Engineer: The target is the chemotaxis phosphatase CheX-like domain-containing protein from Paenibacillus.

Target sequence: MNHEEQYFQAFMAKSAAYITGLGISGLRELEDDEEGLYLEDVTAFIQLSGVIQGGVILTVDHGLAGALAHKFMLEDITEEEAAQYGVEVVAEIANVISGNALTDRDEHDIFLGAPLVIVTKKAELRSKFSNFFVKRFQTNSGNFYCIYIPSQNKSELARILAI

Starting minibinder: RDYLVLEIDADDDGRIDLDEVFDSVKDDLEENSFSLSQLQFILYFFAFVFPSDPELIAEIFKELIEIINR

Folding the sequences together gives this model.
């Protein structure tokens, strides 16, 4: 199993464990029979660099984002606050999970960027990805996906960003 | 911790429209300061979503840099 596959296995295991550890019930893995790659309502994207490169993604539907906010906050919040806080909570959870997925491999060989959070209605990603990793999960509060897209062309991206 | 939030409305067919993403980033930039690293991170995401259109990504980056340097 290569470094990319090893990291993704850890990321999806830590995602499932963290989310259920917060008290979210009814977790099951879905077989991926979809023809496209979809973002849910709240998406956290974290850049990887070092011995592996690319973007790791946690994407969460609206219902689950609100449920996570209720569980993550140490104080009682309203349903309206949970919906609003869900964006920040998904970002924090993704940051924790991505870091926890490095723990067994911590020889300073993989580095994480800060999360980029995208709020949208469910949308299909339209890209010609030749290699990506995805696992879908269902819970009683809603769905989440774990996604990893390895970098395709690091030197071209560096040239574009330097403009 | 610092993170960026982009609010994007998919169109009627569920696609993310690059013009809407660009407008959202511009609005955030005019209201708030972005660091160069945050801007690079946004463009890295665009490169994942739209890897076959590097010239559009470069044009977006150039416009955002001009806004930061105002």
């Amino acid at each position: 199993m290569n470094h990319e596959e090893q990291y993704f296995q850890a990321f999806m295991a830590k995602s499932a464990a963290y989310i259920t550890g917060l008290g979210i019930s009814g977790l099951r893995e879905l077989e991926d029979d979809e023809e496209g790659l979809y973002l849910e309502d709240v998406t956290a994207f974290i850049q990887l660099s070092g011995v592996i490169q690319g973007g790791v993604i946690l994407t969460v539907d609206h219902g689950l984002a609100g449920a996570l906010a209720h569980k993550f906050m140490l104080e009682d919040i309203t349903e309206e606050e949970a919906a609003q806080y869900g964006v920040e909570v998904v970002a924090e959870i993704a940051n924790v999970i991505s870091g926890n997925a490095l723990t067994d491999r911590d020889e300073h060989d993989i580095f994480l960027g800060a999360p980029l959070v995208i709020v949208t209605k469910k949308a299909e990603l339209r890209s010609k990805f030749s290699n990506f990793f995805v696992k879908r999960f269902q819970t009683n509060s809603g769905n989440f996906y774990c996604i990893y897209i390895p970098s395709q062309n690091k030197s071209e991206l560096a040239r574009i960003l330097a403009i | 911790r610092d993170y960026l939030v982009l609010e994007i409305d998919a169109d009627d067919d569920g696609r993310i429209d690059l013009d809407e993403v660009f407008d959202s980033v511009k609005d955030d930039l005019e209201e708030n300061s972005f660091s160069l690293s945050q801007l690079q991170f946004i463009l890295y995401f665009f490169a994942f979503v739209f890897p076959s259109d590097p010239e559009l990504i470069a044009e977006i980056f150039k416009e955002l840099i001009e806004i930061i340097n105002r």

Analyst: All structures and binding outcomes here are computed, not measured.

Engineer: Would L6T, in the binder's first strand, outcompete the starting design?

Analyst: No, it is predicted to lose. Threonine is smaller and more polar than leucine, but neither design has a reliable placement on the target, so contacts cannot explain the loss.

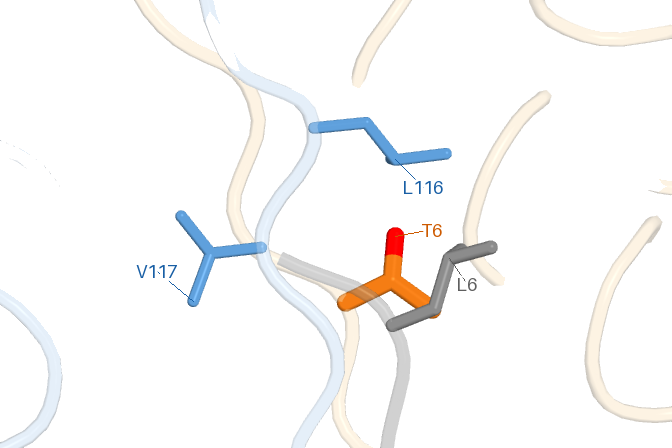
L6T near target Leu116 and Val117, with the old side chain gray, the new one orange and target residues blue. Here and below, any dashes link polar atoms that lie close in one sampled model; the description keeps to bonds found in a majority of the models.

Engineer: Is Y3S, in the opening loop, a stronger binder or a weaker one?

Analyst: Weaker, by prediction. An aromatic ring gives way to a small polar group, with the binding position still uncertain.

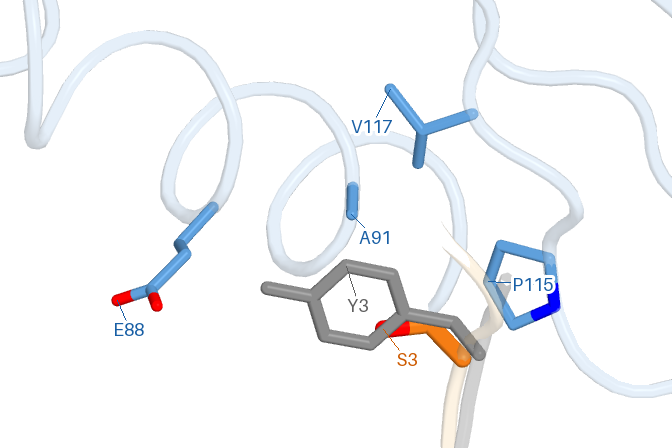
Y3S near target Glu88, Ala91, Pro115 and Val117.

Engineer: Better, worse or a tie for L43F, in the second helix?

Analyst: A predicted tie. The new ring rests on target Leu161, whereas the parent has no dependable placement, but this brings no clear gain.

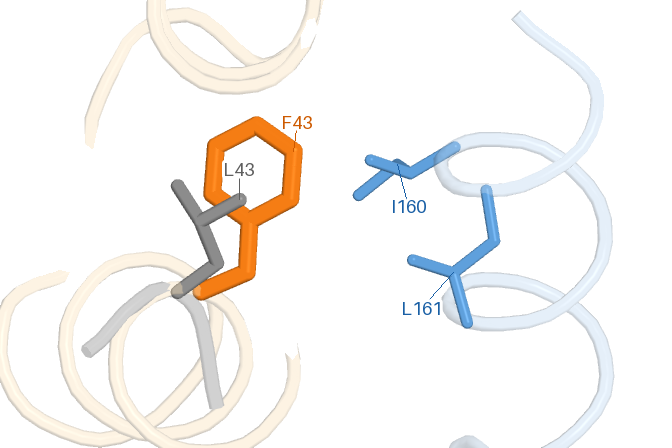
L43F near target Ile160 and Leu161.

Engineer: Would I16V, in the second strand, beat the parent?

Analyst: Plausibly not; the predictions look evenly matched. The side chain loses one carbon, and the docking remains unresolved.

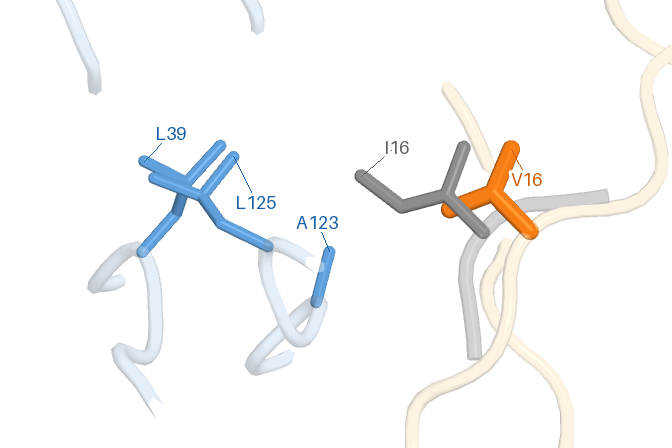
I16V near target Leu39, Ala123 and Leu125.

Engineer: Does Y3V strengthen or weaken binding?

Analyst: Neither, as modelled. Valine is tolerated where serine is not, perhaps because it keeps some hydrophobic bulk, though there are no trustworthy contacts to support that.

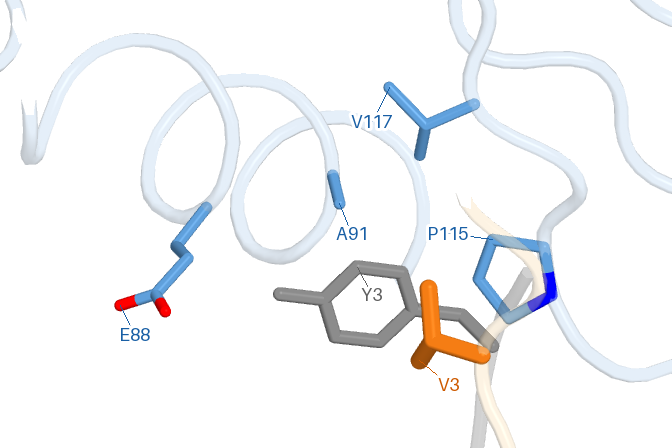
Y3V near target Glu88, Ala91, Pro115 and Val117.

Engineer: How would you rate L4A, in the first strand, with P51Q, in the loop after the second helix?

Analyst: Far better in the prediction, and this becomes the parent. A defined interface appears. The binder's Ala4 forms backbone hydrogen bonds with target Pro115 and Val117, as in edge-to-edge strand pairing, while its Gln51 lies against target Phe129 and Gln152. A smaller side chain may let the strand approach, and removing proline may free the loop, but neither replacement can be credited alone.

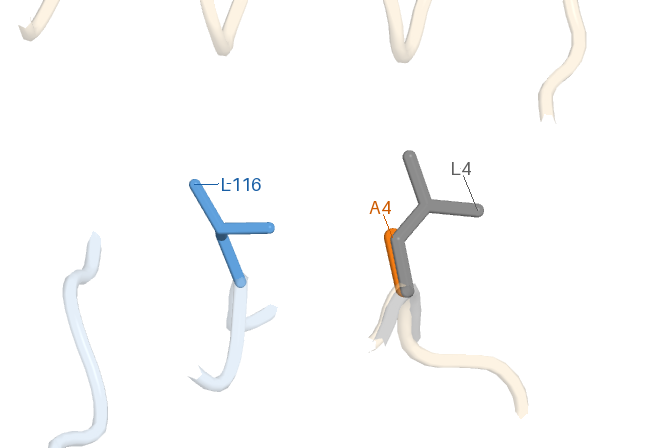
L4A near target Leu116.

Engineer: Would E7T in the first strand, together with F46G in the second helix, outcompete that parent?

Analyst: Plausibly not; they are predicted to be level. Binder position 7 only grazes target Val119 either way. Gly46 gives up the ring's contact with target Ile118, and the binder's Ala4 loses its bond to Pro115, but its Tyr44 gains target Phe45. These changes may offset each other.

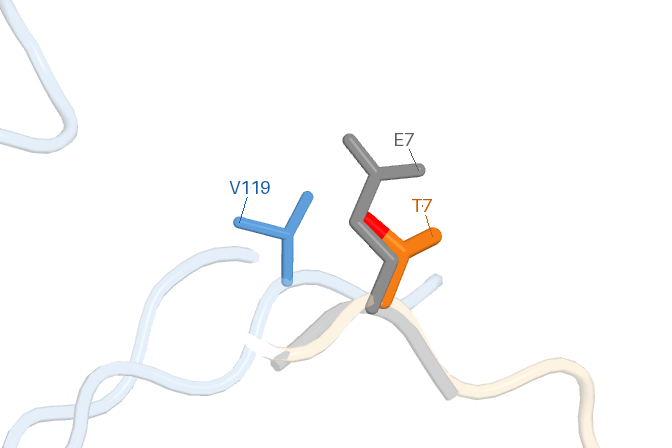
E7T near target Val119.

Engineer: Stronger or weaker with I16L?

Analyst: Weaker, as computed. The binder's Ile16 sits against target Thr120, Ala123 and Leu125, with backbone bonds to Glu124 and Arg126. Leucine keeps all but Thr120, and binder Ile57 also loses target Leu157. Branching next to the backbone, shared by isoleucine and valine, may suit this strand better.

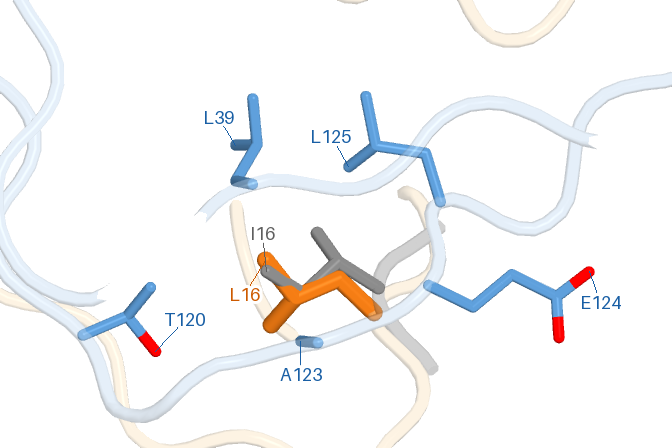
I16L near target Leu39, Thr120, Ala123, Glu124 and Leu125.

Engineer: What is the verdict on V5I, in the first strand?

Analyst: A computed tie. The longer side chain trades target Val87 for Val117, one hydrophobic partner for another. Binder Ala4 loses its bond to target Pro115 and binder Phe41 leaves target Leu116, without a clear penalty.

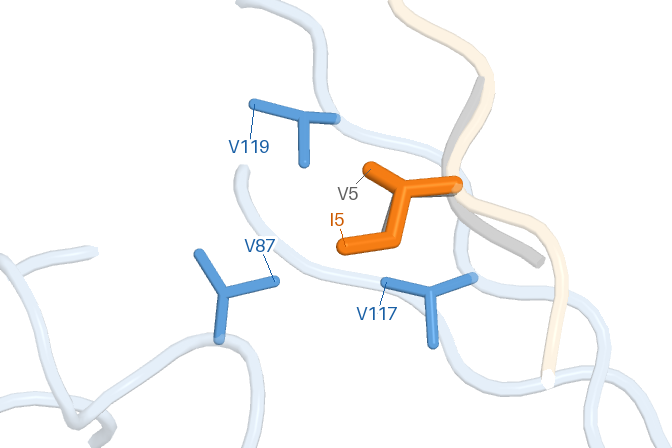
V5I near target Val87, Val117 and Val119.

Engineer: Would I16T plus F45N, in the second helix, win against the parent?

Analyst: No, it is expected to lose heavily, and its placement becomes unreliable. In the parent, binder Ile16 covers target Thr120, Ala123 and Leu125, and binder Phe45 meets the target's own Phe45 and Ile118. Polar side chains probably suit these largely nonpolar patches poorly, though the two effects cannot be separated.

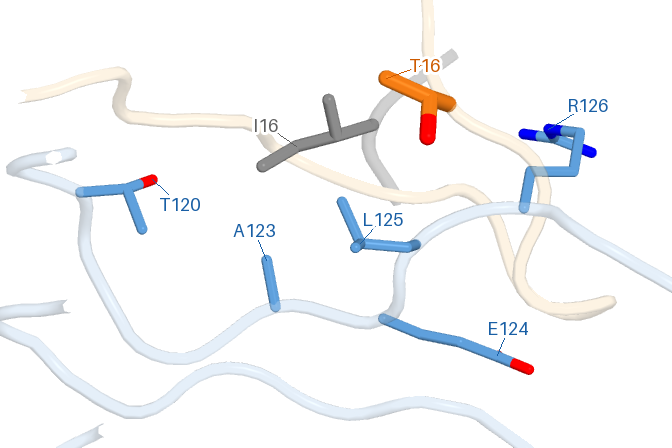
I16T near target Thr120, Ala123, Glu124, Leu125 and Arg126, with the variant laid onto the parent's pose.

Engineer: Is F45I stronger or weaker?

Analyst: Much weaker, by prediction. Isoleucine still touches target Phe45 but loses Ile118, and the binder shifts. Despite new contacts with target Leu116, Thr120 and Ala123, the salt bridges from binder Asp11 to target Arg126 and binder Arg15 to target Glu124 break, as does binder Ile16's backbone bond to Glu124. Being hydrophobic seems insufficient here; the ring's size and shape probably matter.

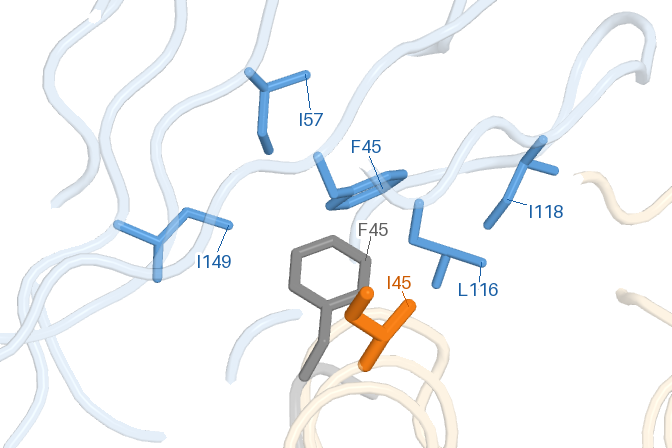
F45I near target Phe45, Ile57, Leu116, Ile118 and Ile149.

Engineer: Better, worse or level for F48N with F50L, both late in the second helix?

Analyst: Far worse, as modelled, with no dependable docking left. In the parent, binder Phe48 leans on target Ser151 and Lys154, and binder Phe50 on target Leu125 and Arg126. Removing both rings plausibly takes away too much packing surface, but this variant cannot apportion the loss.

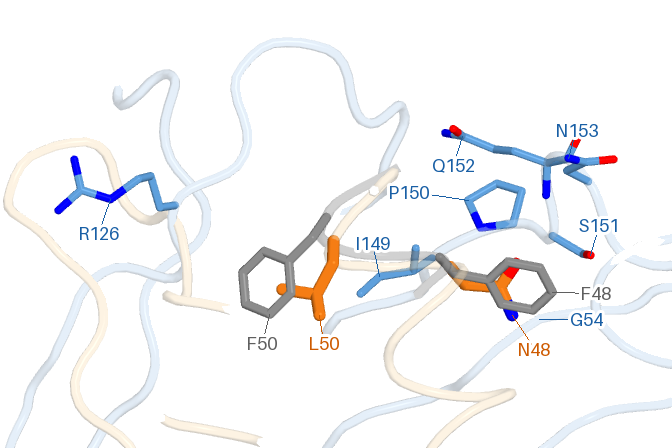
F48N and F50L near target Gly54, Arg126 and Ile149 through Asn153, with the variant laid onto the parent's pose.

Engineer: Would L6I outcompete the parent?

Analyst: No, the prediction has it losing. It keeps the backbone bonds to target Val117 and Val119 and adds contact with Leu116, while binder Ala10 gains target Ala123. However, the salt bridges to target Glu124 and Arg126 from binder Arg15 and Asp11 disappear, along with the Ile16 backbone bond to Glu124. A local gain may be paid for further along the interface.

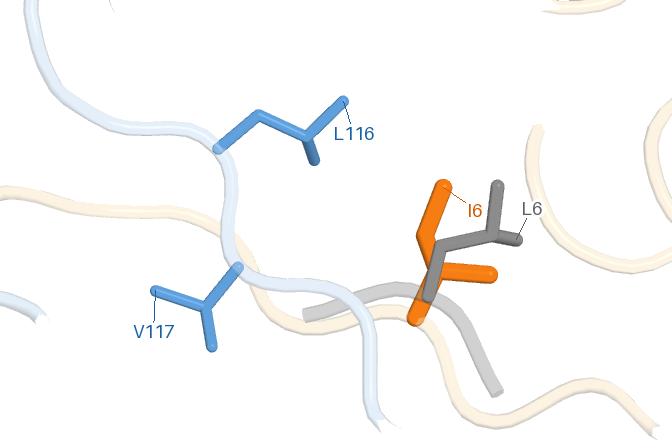
L6I near target Leu116 and Val117.

Engineer: Does A4S with Y44I, in the second helix, bind more strongly or more weakly?

Analyst: More weakly, according to the prediction. Ser4 keeps alanine's backbone bonds. The binder's Tyr44 spans target Gln47, Leu157, Ala158 and Leu161, whereas isoleucine reaches only Leu161. Binder Pro54 and Ile57 also lose target Glu156 and Leu161, respectively. That suggests a looser hold on the target's last helix, although serine may contribute too.

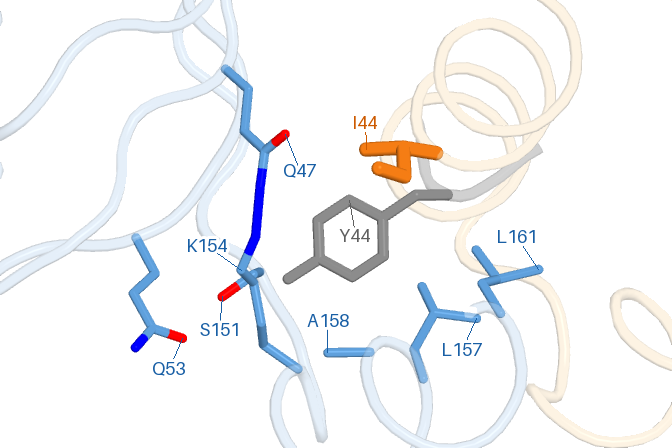
Y44I near target Gln47, Gln53, Ser151, Lys154, Leu157, Ala158 and Leu161.

Engineer: How do you rate D13Y, in the loop between the strands?

Analyst: Worse, as computed. Aspartate only brushes target Arg126, and tyrosine only brushes Glu124. Some contacts appear elsewhere, including a backbone bond from binder Val49 to target Arg126, but the binder's Asp11 and Arg15 salt bridges and Ile16's bond to target Glu124 go. Aspartate may help shape the loop that positions them.

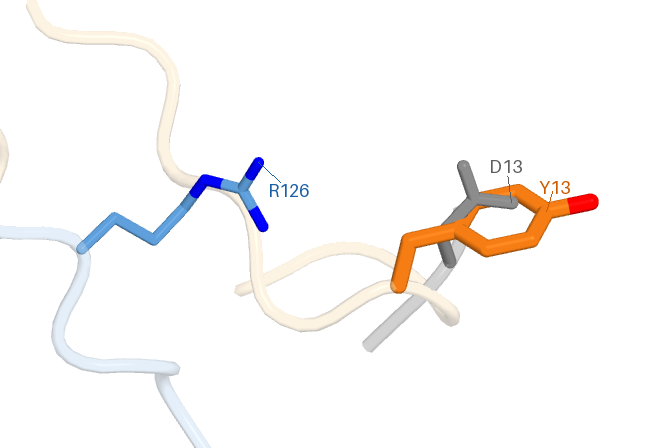
D13Y near target Arg126.

Engineer: Would F41I, in the second helix, beat the parent?

Analyst: Yes, by a wide predicted margin, and it becomes the parent. Phenylalanine contacts target Phe45 and Leu116; isoleucine keeps Leu116 and reaches Ala114 instead. Binder Leu6 gains target Leu116, binder Leu18 gains target Leu125, and binder Asp19 forms a salt bridge with target Lys128. Binder Tyr3 leaves target Val117, and binder Asp17 loses its salt bridge with target Arg126. The smaller side chain may let its neighbours settle more closely.

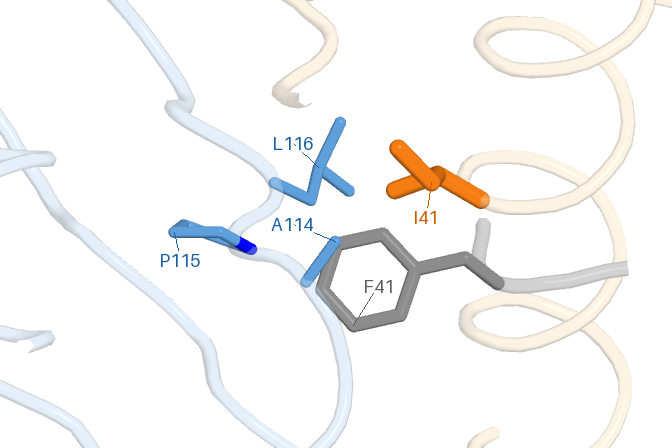
F41I near target Ala114, Pro115 and Leu116, with the old binder laid onto the new pose.

Engineer: Stronger or weaker with L6V?

Analyst: Predicted weaker. Valine keeps the backbone bonds to target Val117 and Val119 but loses Leu116. The binder shifts, gaining some first-strand contacts while losing its Ala4 bond to target Pro115 and its Arg15 salt bridge to target Glu124. Threonine, isoleucine and valine all branch next to the backbone and all fare worse, suggesting that leucine's shape matters here.

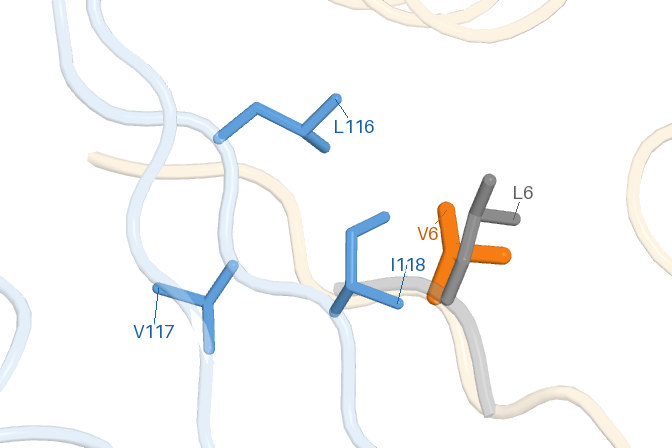
L6V near target Leu116, Val117 and Ile118.

Engineer: Better, worse or a tie for F48N alone?

Analyst: Far worse in the prediction. The binder's Phe48 now nestles among target Phe45, Gln47, Gly54, Gly55, Phe129, Ile149, Ser151 and Leu157. Asparagine trades this for hydrogen bonds with target Ser127 and Gln152, and the binder shifts, again losing those links to Pro115 and Glu124. Polar bonds apparently cannot make up for the buried ring.

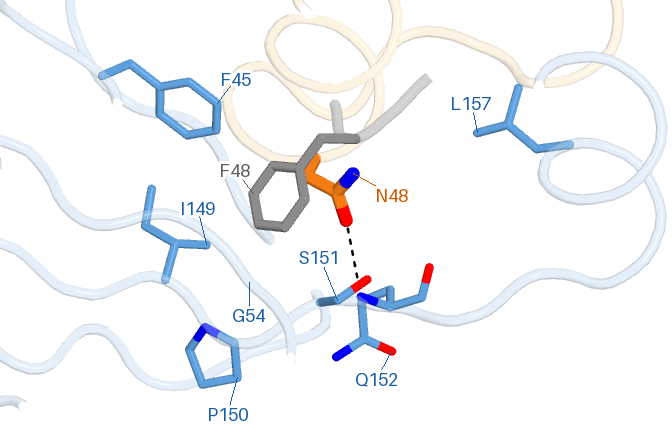
F48N near target Phe45, Gly54, Ile149, Pro150, Ser151, Gln152 and Leu157.

Engineer: Which design comes out best overall?

Analyst: The one carrying L4A, P51Q and F41I. It is predicted to bind far better than the start, with a confidently modelled interface.

Final sequence: RDYAVLEIDADDDGRIDLDEVFDSVKDDLEENSFSLSQLQIILYFFAFVFQSDPELIAEIFKELIEIINR

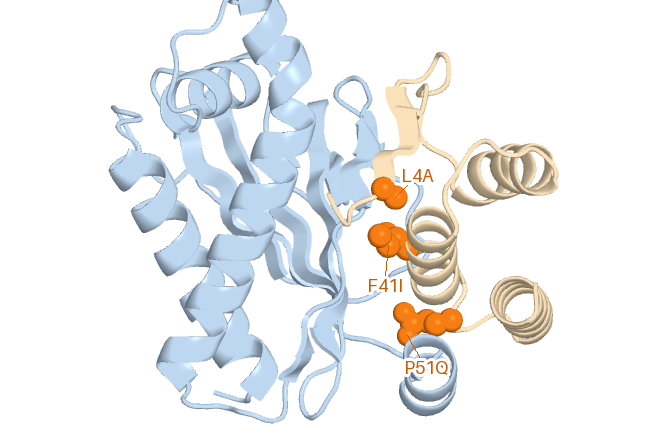
The final complex, with the target pale blue, the binder pale orange and side chains that differ from the start as orange spheres.

Engineer: What does this target want from a binder?

Analyst: The predictions favor backbone pairing along two target stretches: binder Ala4, Leu6 and Ile8 with target Pro115 to Val119, and binder Gly14 and Ile16 with target Glu124 and Arg126. Leucine is preferred at binder position 6 and isoleucine at 16, while Ala4 and Gln51 are supported as a pair. Binder Arg15 and Asp19 complement the charges of target Glu124 and Lys128.

In the binder's second helix, they favor a compact isoleucine at 41, phenylalanines at 45 and 48 and, less certainly, tyrosine at 44. Binder Ile57, Phe61, Leu64, Ile65 and Ile68 give hydrophobic cover to the target's C-terminal end, though no variant tests them.

They argue against shrinking the rings at binder positions 45 and 48, making the hydrophobic anchors polar, branching next to the backbone at 6, or putting tyrosine in place of Asp13.